Engineer: The target is an actinomycete molybdopterin synthase sulfur carrier subunit, or possibly one domain of it: MAKALVRLPVGIAGPEGPARLECEGRTVGDALAACVAGQPRLRTRIFREDGSVWVGIFVNGHNIRQGGGLDTPLRDGDEIRLLPPIAGG

The starting binder is a nanobody: QVQLQESGGGLVQAGDSLRLSCTTSGSISSSMRFGWFRQAPGEEREFGASINFLDFTFYADSVKGRFTISRDNAKNTVYLQMNSLKAEDTAVYYCAADRSWYDSDRDAYDYWGQGTQVTVSS

Computed backbone of the complex, before any changes:
């Protein structure tokens, strides 16, 4: 398990939501699951109805889409940055 | 490499229930999404139901309220409980899995089973 810092822009966290969350996981996917468990309103801000992700996700500045996706392994102190979707709802 | 094997198909009468199982193996990850699709002869493969790693479920309108997707990670198995079956449900049912986490496209699923036949007589 690794402790990762998840950065949430206002478009994802909402105006009164936290800009940062510390979430534990072995992978990006595990850490996001922990974030949603602690902040259930993030469910629809990160995932579509069909369970796919609709936000951009970067780990230490690298887009996970170009690598291991949600399976990307995490290390203590890693930073996960979420980008709001271009085509909002 | 992910392998999917469906089982539980068969011949039933309209109004009956049937539960399909999909055993998963290989490079399964904790973040995979699973789905059930079906294809009648001469038709395009049709989405039925999906479940993601957070247990978010989604159903096609044609099966909503009658079908239930679920999973048991301890058994590496995904289920489709089909109730109130109709002749229109006759099809080969496919289990599918994907690691697609950004794509809203229906064709995001990378791994497919061989299919199991479900035939509903009226």
């Amino acid at each position: 398990m690794a402790k990762a810092l998840v950065r949430l822009p206002v478009g994802i966290a909402g105006p009164e939501g936290p800009a940062r969350l510390e979430c534990e996981g072995r992978t990006v996917g595990d850490a996001l699951a922990a974030c949603v468990a602690g902040q259930p309103r993030l469910r629809t801000r990160i995932f579509r109805e069909d369970g796919s992700v609709w936000v951009g996700i970067f780990v230490n500045g690298h887009n996970i889409r170009q690598g291991g996706g949600l399976d990307t392994p995490l290390r203590d102190g890693d930073e996960i940055r979420l980008l709001p979707p271009i085509a909002g709802g | 490499q992910v392998q999917l094997q469906e089982s539980g198909g068969g011949l039933v009468q309209a109004g009956d229930s049937l539960r399909l199982s999909c055993t998963t193996s290989g490079s399964i990850s904790s973040s995979m999404r699973f789905g059930w699709f079906r294809q009648a002869p001469g038709e395009e493969r049709e989405f039925g139901a999906s479940i993601n790693f957070l247990d978010f479920t989604f159903y096609a309108d044609s099966v909503k309220g009658r079908f239930t997707i679920s999973r048991d990670n301890a058994k590496n198995t995904v289920y489709l409980q089909m109730n109130s079956l109709k002749a229109e449900d006759t099809a080969v049912y496919y289990c599918a899995a994907d690691r697609s986490w950004y794509d809203s496209d229906r064709d995001a699923y990378d791994y497919w089973g061989q299919g199991t036949q479900v035939t509903v007589s009226s």

How does it sit?

Analyst: The structures and outcomes here are all computed, with no experimental confirmation. Numbering runs sequentially along each chain, without an antibody scheme.

The binder covers a site made mostly of loops. In CDR1, Ser29 and Ser31 hydrogen bond to target Asp71. In CDR2, Phe53, Leu54 and Phe56 gather around target Phe47. In CDR3, Trp101 and Tyr102 lie against target Val53 and Arg65. Binder Arg33 and Arg99 form salt bridges with target Asp50 and Asp71, respectively.

Engineer: Call the best design so far the template. What does W101N do? This CDR3 tryptophan has a backbone hydrogen bond to target Val53 and rests against Val53, Ile64, Arg65, Gly69 and Leu70.

Analyst: It is favored by the calculation and becomes the template. Asn101 keeps the backbone bond but packs only against target Leu70. Binder Tyr102 now reaches target Ile64, and binder Asp103 pairs with target Arg65, so the smaller residue may let the loop settle differently.

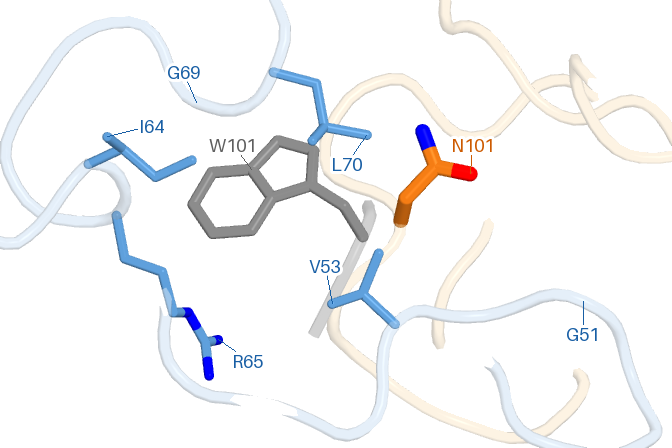
W101N beside target Val53, Ile64, Arg65 and Leu70, with the old side chain gray, the new one orange and target residues blue. Only one of the repeated predictions is pictured each time, with dashes for its possible hydrogen bonds; some don't hold up in repeat predictions, and the text doesn't count them.

Engineer: What about F58R, in CDR2? The phenylalanine lies against target Glu49 and Asp50.

Analyst: The calculation strongly disfavors it, and no reliable pose emerges. Arginine might seem suited to two acidic neighbors, but the flat ring may offer packing that a flexible, charged chain cannot replace.

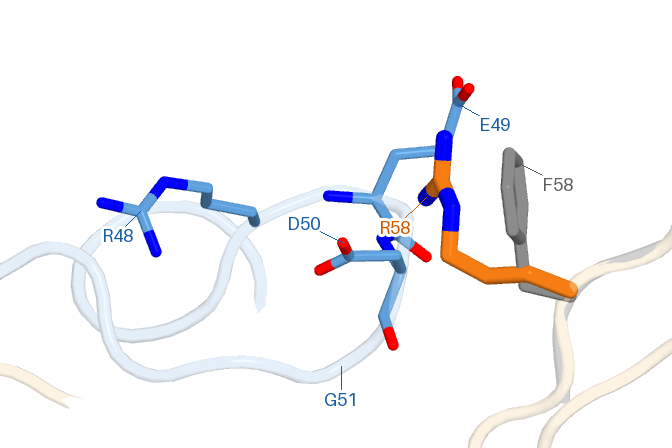
F58R overlaid on the template's pose, near target Glu49 and Asp50.

Engineer: And F56G+D103E? Binder Phe56 touches target Arg43 and Phe47, while Asp103 has that salt bridge to Arg65.

Analyst: This pair is heavily disfavored, leaving the binder's placement uncertain. Glycine removes the ring, whereas glutamate keeps the charge and adds length. Lost packing is the likelier cause, though the edits aren't separated.

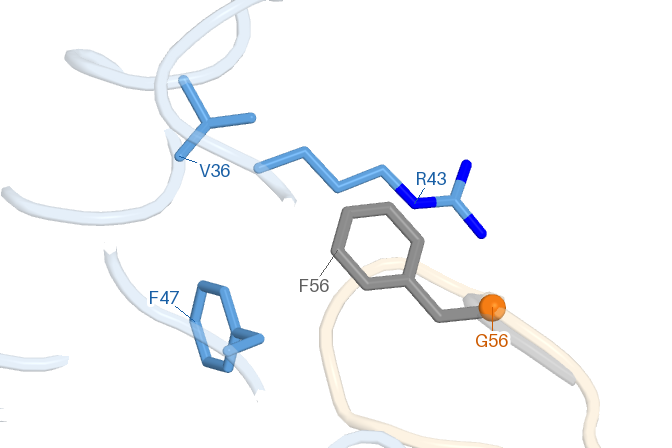
F56G overlaid on the template's pose, near target Arg43 and Phe47.

Engineer: How does F56R+N101Y fare? Phe56 has those same partners, and Asn101 meets the backbone of target Val53 and the side of Leu70.

Analyst: It is disfavored by a wide margin, with no dependable pose. Arginine would put a positive charge beside target Arg43, and tyrosine may fit the CDR3 loop poorly. Either could be responsible.

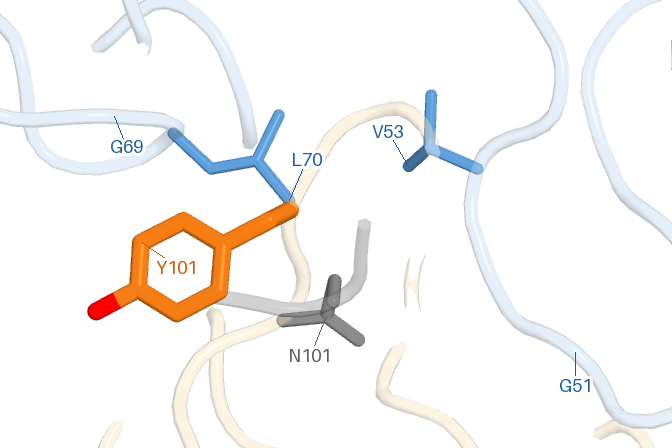
N101Y overlaid on the template's pose, near target Val53, Gly69 and Leu70.

Engineer: Take S31G, in CDR1. The serine touches target Leu70 and hydrogen bonds to Asp71.

Analyst: That edit alone is strongly disfavored by the calculation, and the docking becomes uncertain. Glycine has no hydroxyl to offer the carboxylate and makes the backbone more flexible, so this small side chain probably helps anchor the loop.

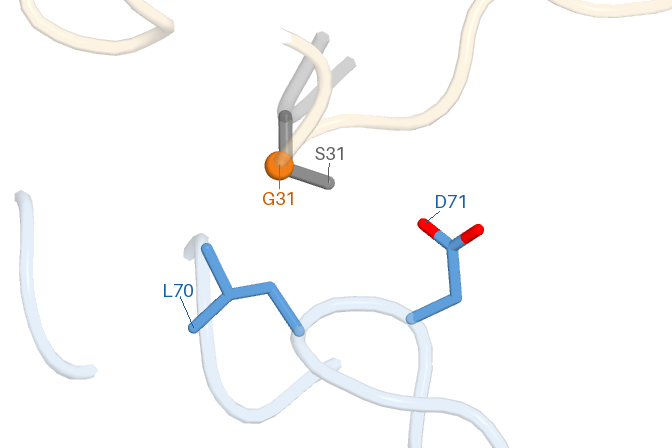
S31G beside target Leu70 and Asp71.

Engineer: What happens with S50D+D103V? Binder Ser50 only grazes target Asp50, and binder Asp103 pairs with target Arg65.

Analyst: The calculation sharply disfavors the variant and gives no trustworthy pose. One edit brings like charges together and the other removes a salt bridge. Both are plausible costs.

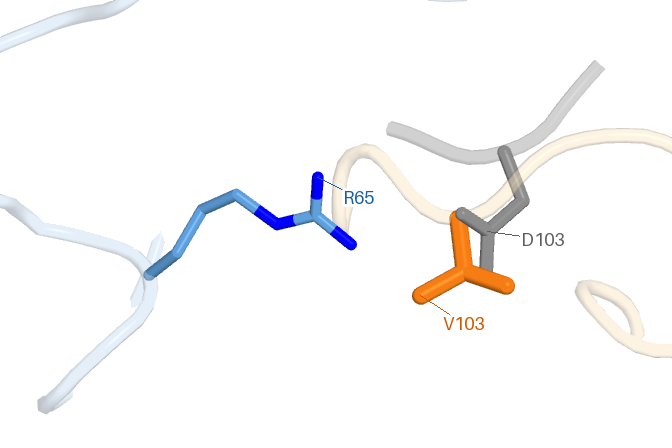
D103V overlaid on the template's pose, near target Arg65.

Engineer: Consider R99F+Y102H, both in CDR3. Arg99 forms a salt bridge with target Asp71. Tyr102 has a backbone hydrogen bond to target Arg48 and lies against Val53, Ile64 and Arg65.

Analyst: Together they are strongly disfavored, and no convincing complex forms. Phenylalanine cannot pair with the aspartate, and histidine offers a smaller, more polar ring to a partly hydrophobic patch. Their shares of the loss are unknown.

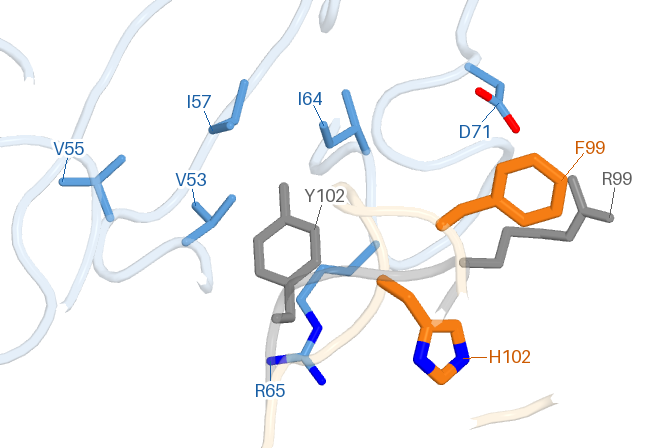
Y102H and R99F overlaid on the template's pose, near target Val53, Ile64, Arg65 and Asp71.

Engineer: And N52R+Y102W? Asn52, in CDR2, touches target Gly51 and hydrogen bonds to its backbone. Tyr102 sits as just described.

Analyst: Favored by the calculation, this variant becomes the template. Arg52 hydrogen bonds to the backbone of target Asp50 and lies along Gly51 and Ser52. Trp102 keeps the tyrosine's contacts, adds target Ile57 and Gly69, and hydrogen bonds to the backbone of Val55.

Elsewhere, binder Phe53 gains target Ala33, and binder Phe56 gains target Asp50 and Gly51. Binder Arg33 loses its bonds to target Asp50, and binder Phe58 leaves target Glu49. The indole's broader surface and ring NH plausibly suit this patch, but Arg52 may share the credit.

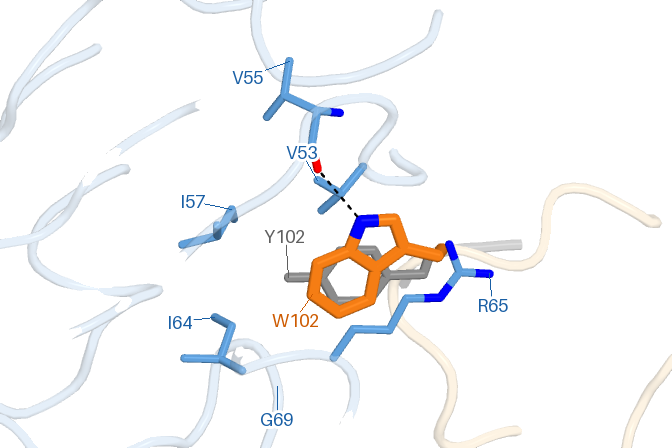
Y102W among target Val53, Val55, Ile57, Ile64, Arg65 and Gly69.

Engineer: What about S31T+N101W? Ser31 still meets target Leu70 and Asp71. Asn101 now hydrogen bonds to the backbones of target Val53 and Leu70, and leans on Leu70.

Analyst: The calculation favors the pair, and both edits are carried forward. Thr31 preserves the serine's contacts while adding a methyl group. Trp101 keeps the Val53 bond, loses the one to Leu70, and spreads over target Gly68, Gly69, Leu70 and Asp71.

That differs from its starting position. With Trp102 covering target Ile64 and Arg65, the restored tryptophan seems to find a complementary surface, although its effect isn't isolated from the threonine's.

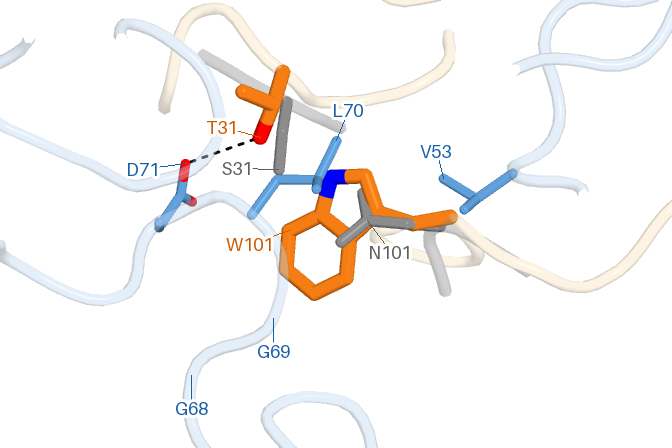
N101W and S31T near target Val53, Gly68, Gly69, Leu70 and Asp71.

Engineer: How about S100A? This CDR3 serine has no persistent contact with the target.

Analyst: The calculation is essentially indifferent, so the template stays. Alanine makes no lasting contact either, which suggests the hydroxyl contributes little.

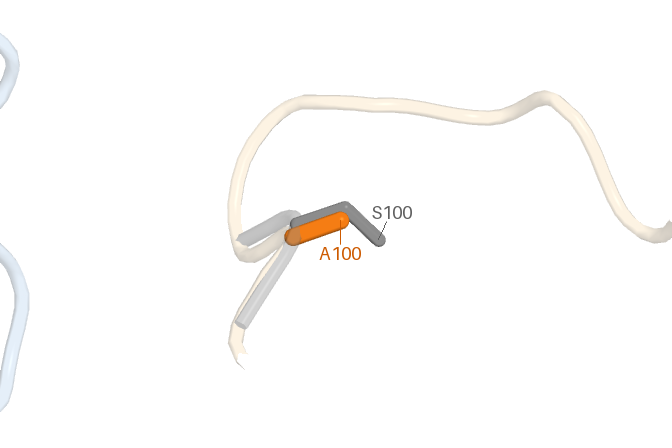
S100A, with no target residue close enough to be drawn.

Engineer: And R106E+D107S, further along CDR3? Neither original residue holds a steady contact with the target.

Analyst: The pair is neither favored nor disfavored, and it isn't kept. Glu106 comes near the like charge of target Asp50, Ser107 stays free, and binder Ser104 gains a hydrogen bond to that same aspartate. These effects may cancel, or each may be minor.

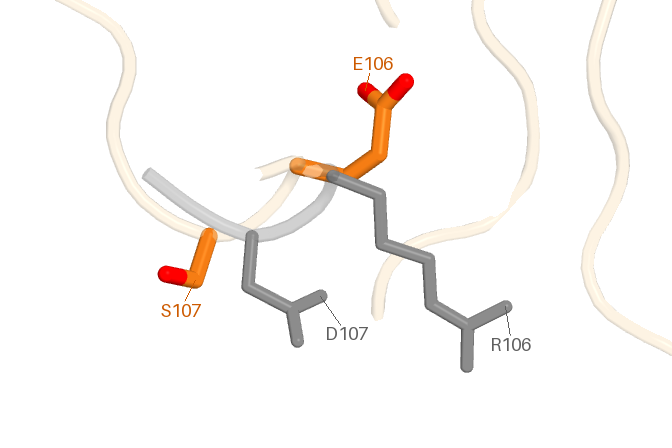
R106E and D107S, with no target residue close enough to be drawn.

Engineer: What does T31A+F56G do? Thr31 meets target Leu70 and Asp71, and Phe56 now touches target Arg43, Phe47, Asp50 and Gly51.

Analyst: It is strongly disfavored by the calculation, with no reliable placement. The binder gives up both a hydroxyl and a ring. This agrees with the earlier glycine variants at these positions, without showing which loss matters more.

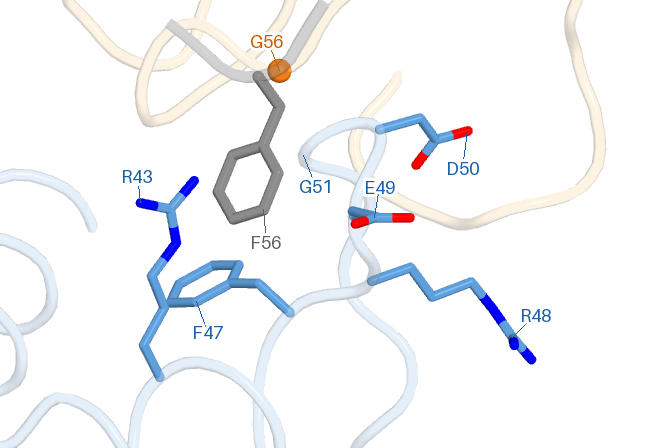
F56G near target Arg43, Phe47, Asp50 and Gly51.

Engineer: Take F53W+W101S. Phe53, in CDR2, nestles against target Gly29, Phe47 and Leu70. Trp101 bonds to the backbone of target Val53 and covers Gly68 through Asp71.

Analyst: The calculation heavily disfavors this combination, and the pose is unresolved. Tryptophan may be too bulky at 53, while serine gives up the broad contact at 101. Since a small asparagine serves at 101 in earlier templates, crowding at 53 is a reasonable but unproven explanation.

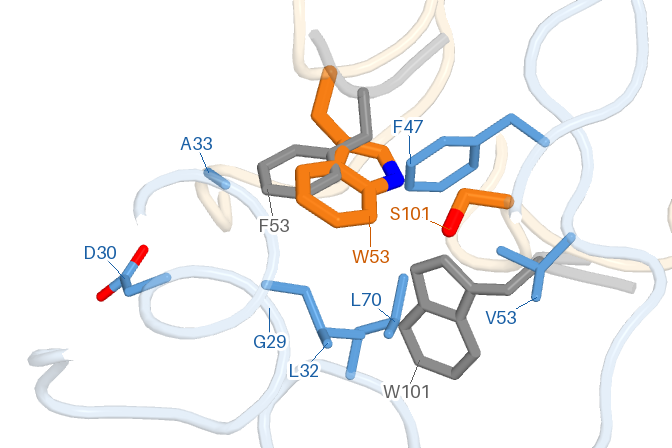
F53W and W101S near target Gly29, Phe47, Val53 and Leu70.

Engineer: And F53Y+W102E? Phe53 has the same neighbors. Trp102 hydrogen bonds to target Arg48 and Val55, and contacts Val53, Ile57, Ile64, Arg65 and Gly69.

Analyst: This variant is also strongly disfavored. Tyr53 keeps target Gly29 and Leu70 and bonds to the backbone of Asp30, but loses Phe47. Glu102 retains none of the tryptophan's packing and forms a salt bridge with target Arg65. Binder Trp101 shifts from target Gly68 and Asp71 toward Val53, Ile64 and Arg65. The new polar bonds apparently cannot repay the lost aromatic packing.

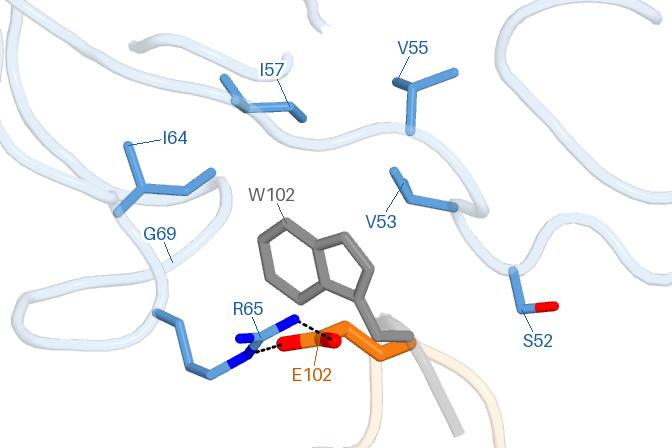
W102E among target Val53, Val55, Ile57, Ile64 and Arg65.

Engineer: What about F56K+W102A? Phe56 lies by target Arg43, Phe47, Asp50 and Gly51, and Trp102 covers the patch around target Val53 and Ile64.

Analyst: By the calculation, it is greatly disfavored, and no credible pose results. Lysine would bring positive charge near target Arg43, and alanine would leave the patch largely uncovered. Losing both rings probably removes too much packing.

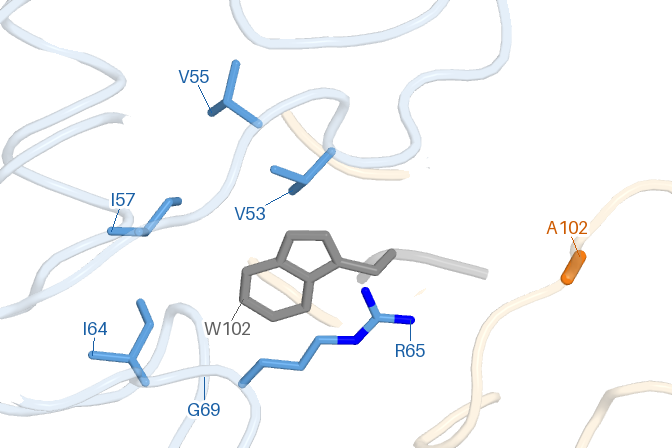
W102A overlaid on the template's pose, near target Val53, Ile57, Ile64 and Arg65.

Engineer: How does D103S fare? In this template, binder Asp103 only brushes target Ser52.

Analyst: The calculation shows no real preference, and the template is unchanged. Ser103 makes the same glancing contact. The earlier salt bridge to target Arg65 is already absent, so there is probably little to lose.

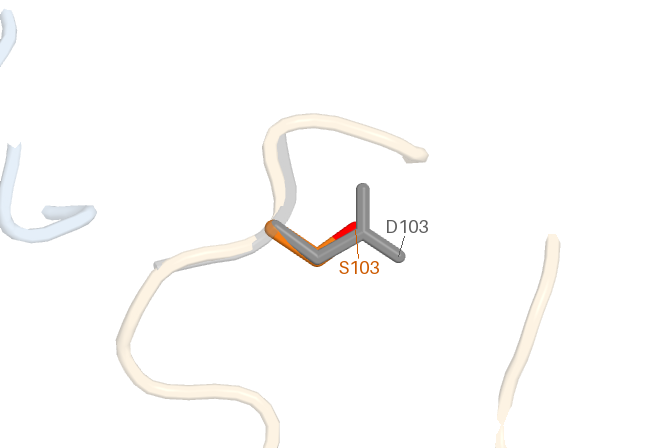
D103S, with no target residue close enough to be drawn.

Engineer: And R52D+W102Y? Binder Arg52 bonds to the backbone of target Asp50 and runs along Gly51 and Ser52. Trp102 still spans its patch and bonds to target Arg48 and Val55.

Analyst: The calculation strongly disfavors the pair and yields no dependable pose. Aspartate would face an acidic target loop, and tyrosine lacks the indole's reach and NH. Earlier templates accommodate Tyr102, which makes the charge reversal the stronger suspect, though it isn't isolated.

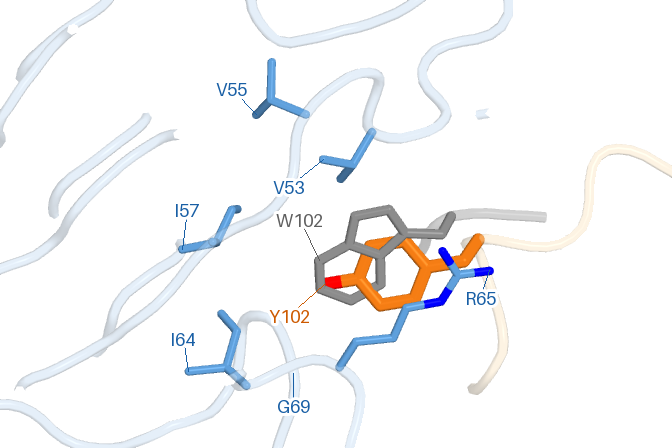
W102Y overlaid on the template's pose, near target Val53, Val55, Ile57, Ile64 and Arg65.

Engineer: Which design comes out best overall?

Analyst: The template carrying S31T+N52R+Y102W, with position 101 back at its original tryptophan. The calculation strongly favors it over the start and predicts its interface with confidence.

Its sequence is: QVQLQESGGGLVQAGDSLRLSCTTSGSISSTMRFGWFRQAPGEEREFGASIRFLDFTFYADSVKGRFTISRDNAKNTVYLQMNSLKAEDTAVYYCAADRSWWDSDRDAYDYWGQGTQVTVSS

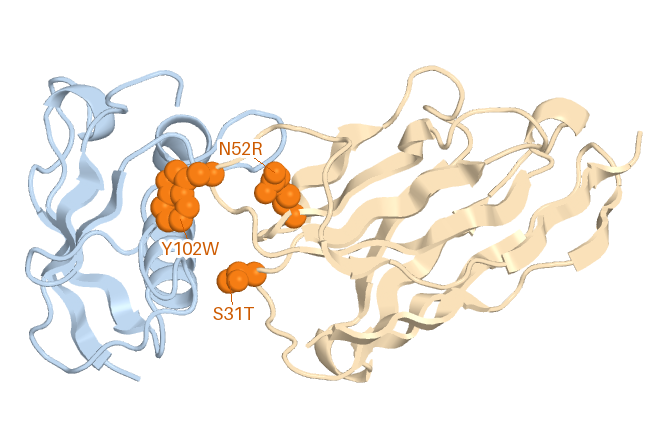
The whole final complex, with the target pale blue, the binder pale orange and side chains that differ from the start as orange spheres.

Engineer: So what does this target want from a binder?

Analyst: The predictions favor aromatic packing supported by well-placed hydrogen bonds. In CDR1, that means hydroxyls at 29 and 31 facing target Asp71. In CDR2, it means Phe53, Leu54 and Phe56 around target Phe47, with Arg52 reaching the backbone of target Asp50. In CDR3, Trp102 covers the patch around target Val53, Ile57 and Ile64, while Trp101 lies over target Gly68 through Asp71. Position 101 depends on context, since asparagine is preferred there in the starting design. Binder positions 100, 103, 106 and 107 tolerate the edits made to the final template.

The clearest things to avoid are glycine at binder position 31 and arginine at 58, each disfavored alone. Paired edits also argue against enlarging Phe53, trading the rings at 56 or 102 for small or charged side chains, and placing acids at binder positions 50 or 52, beside the target's acidic loop.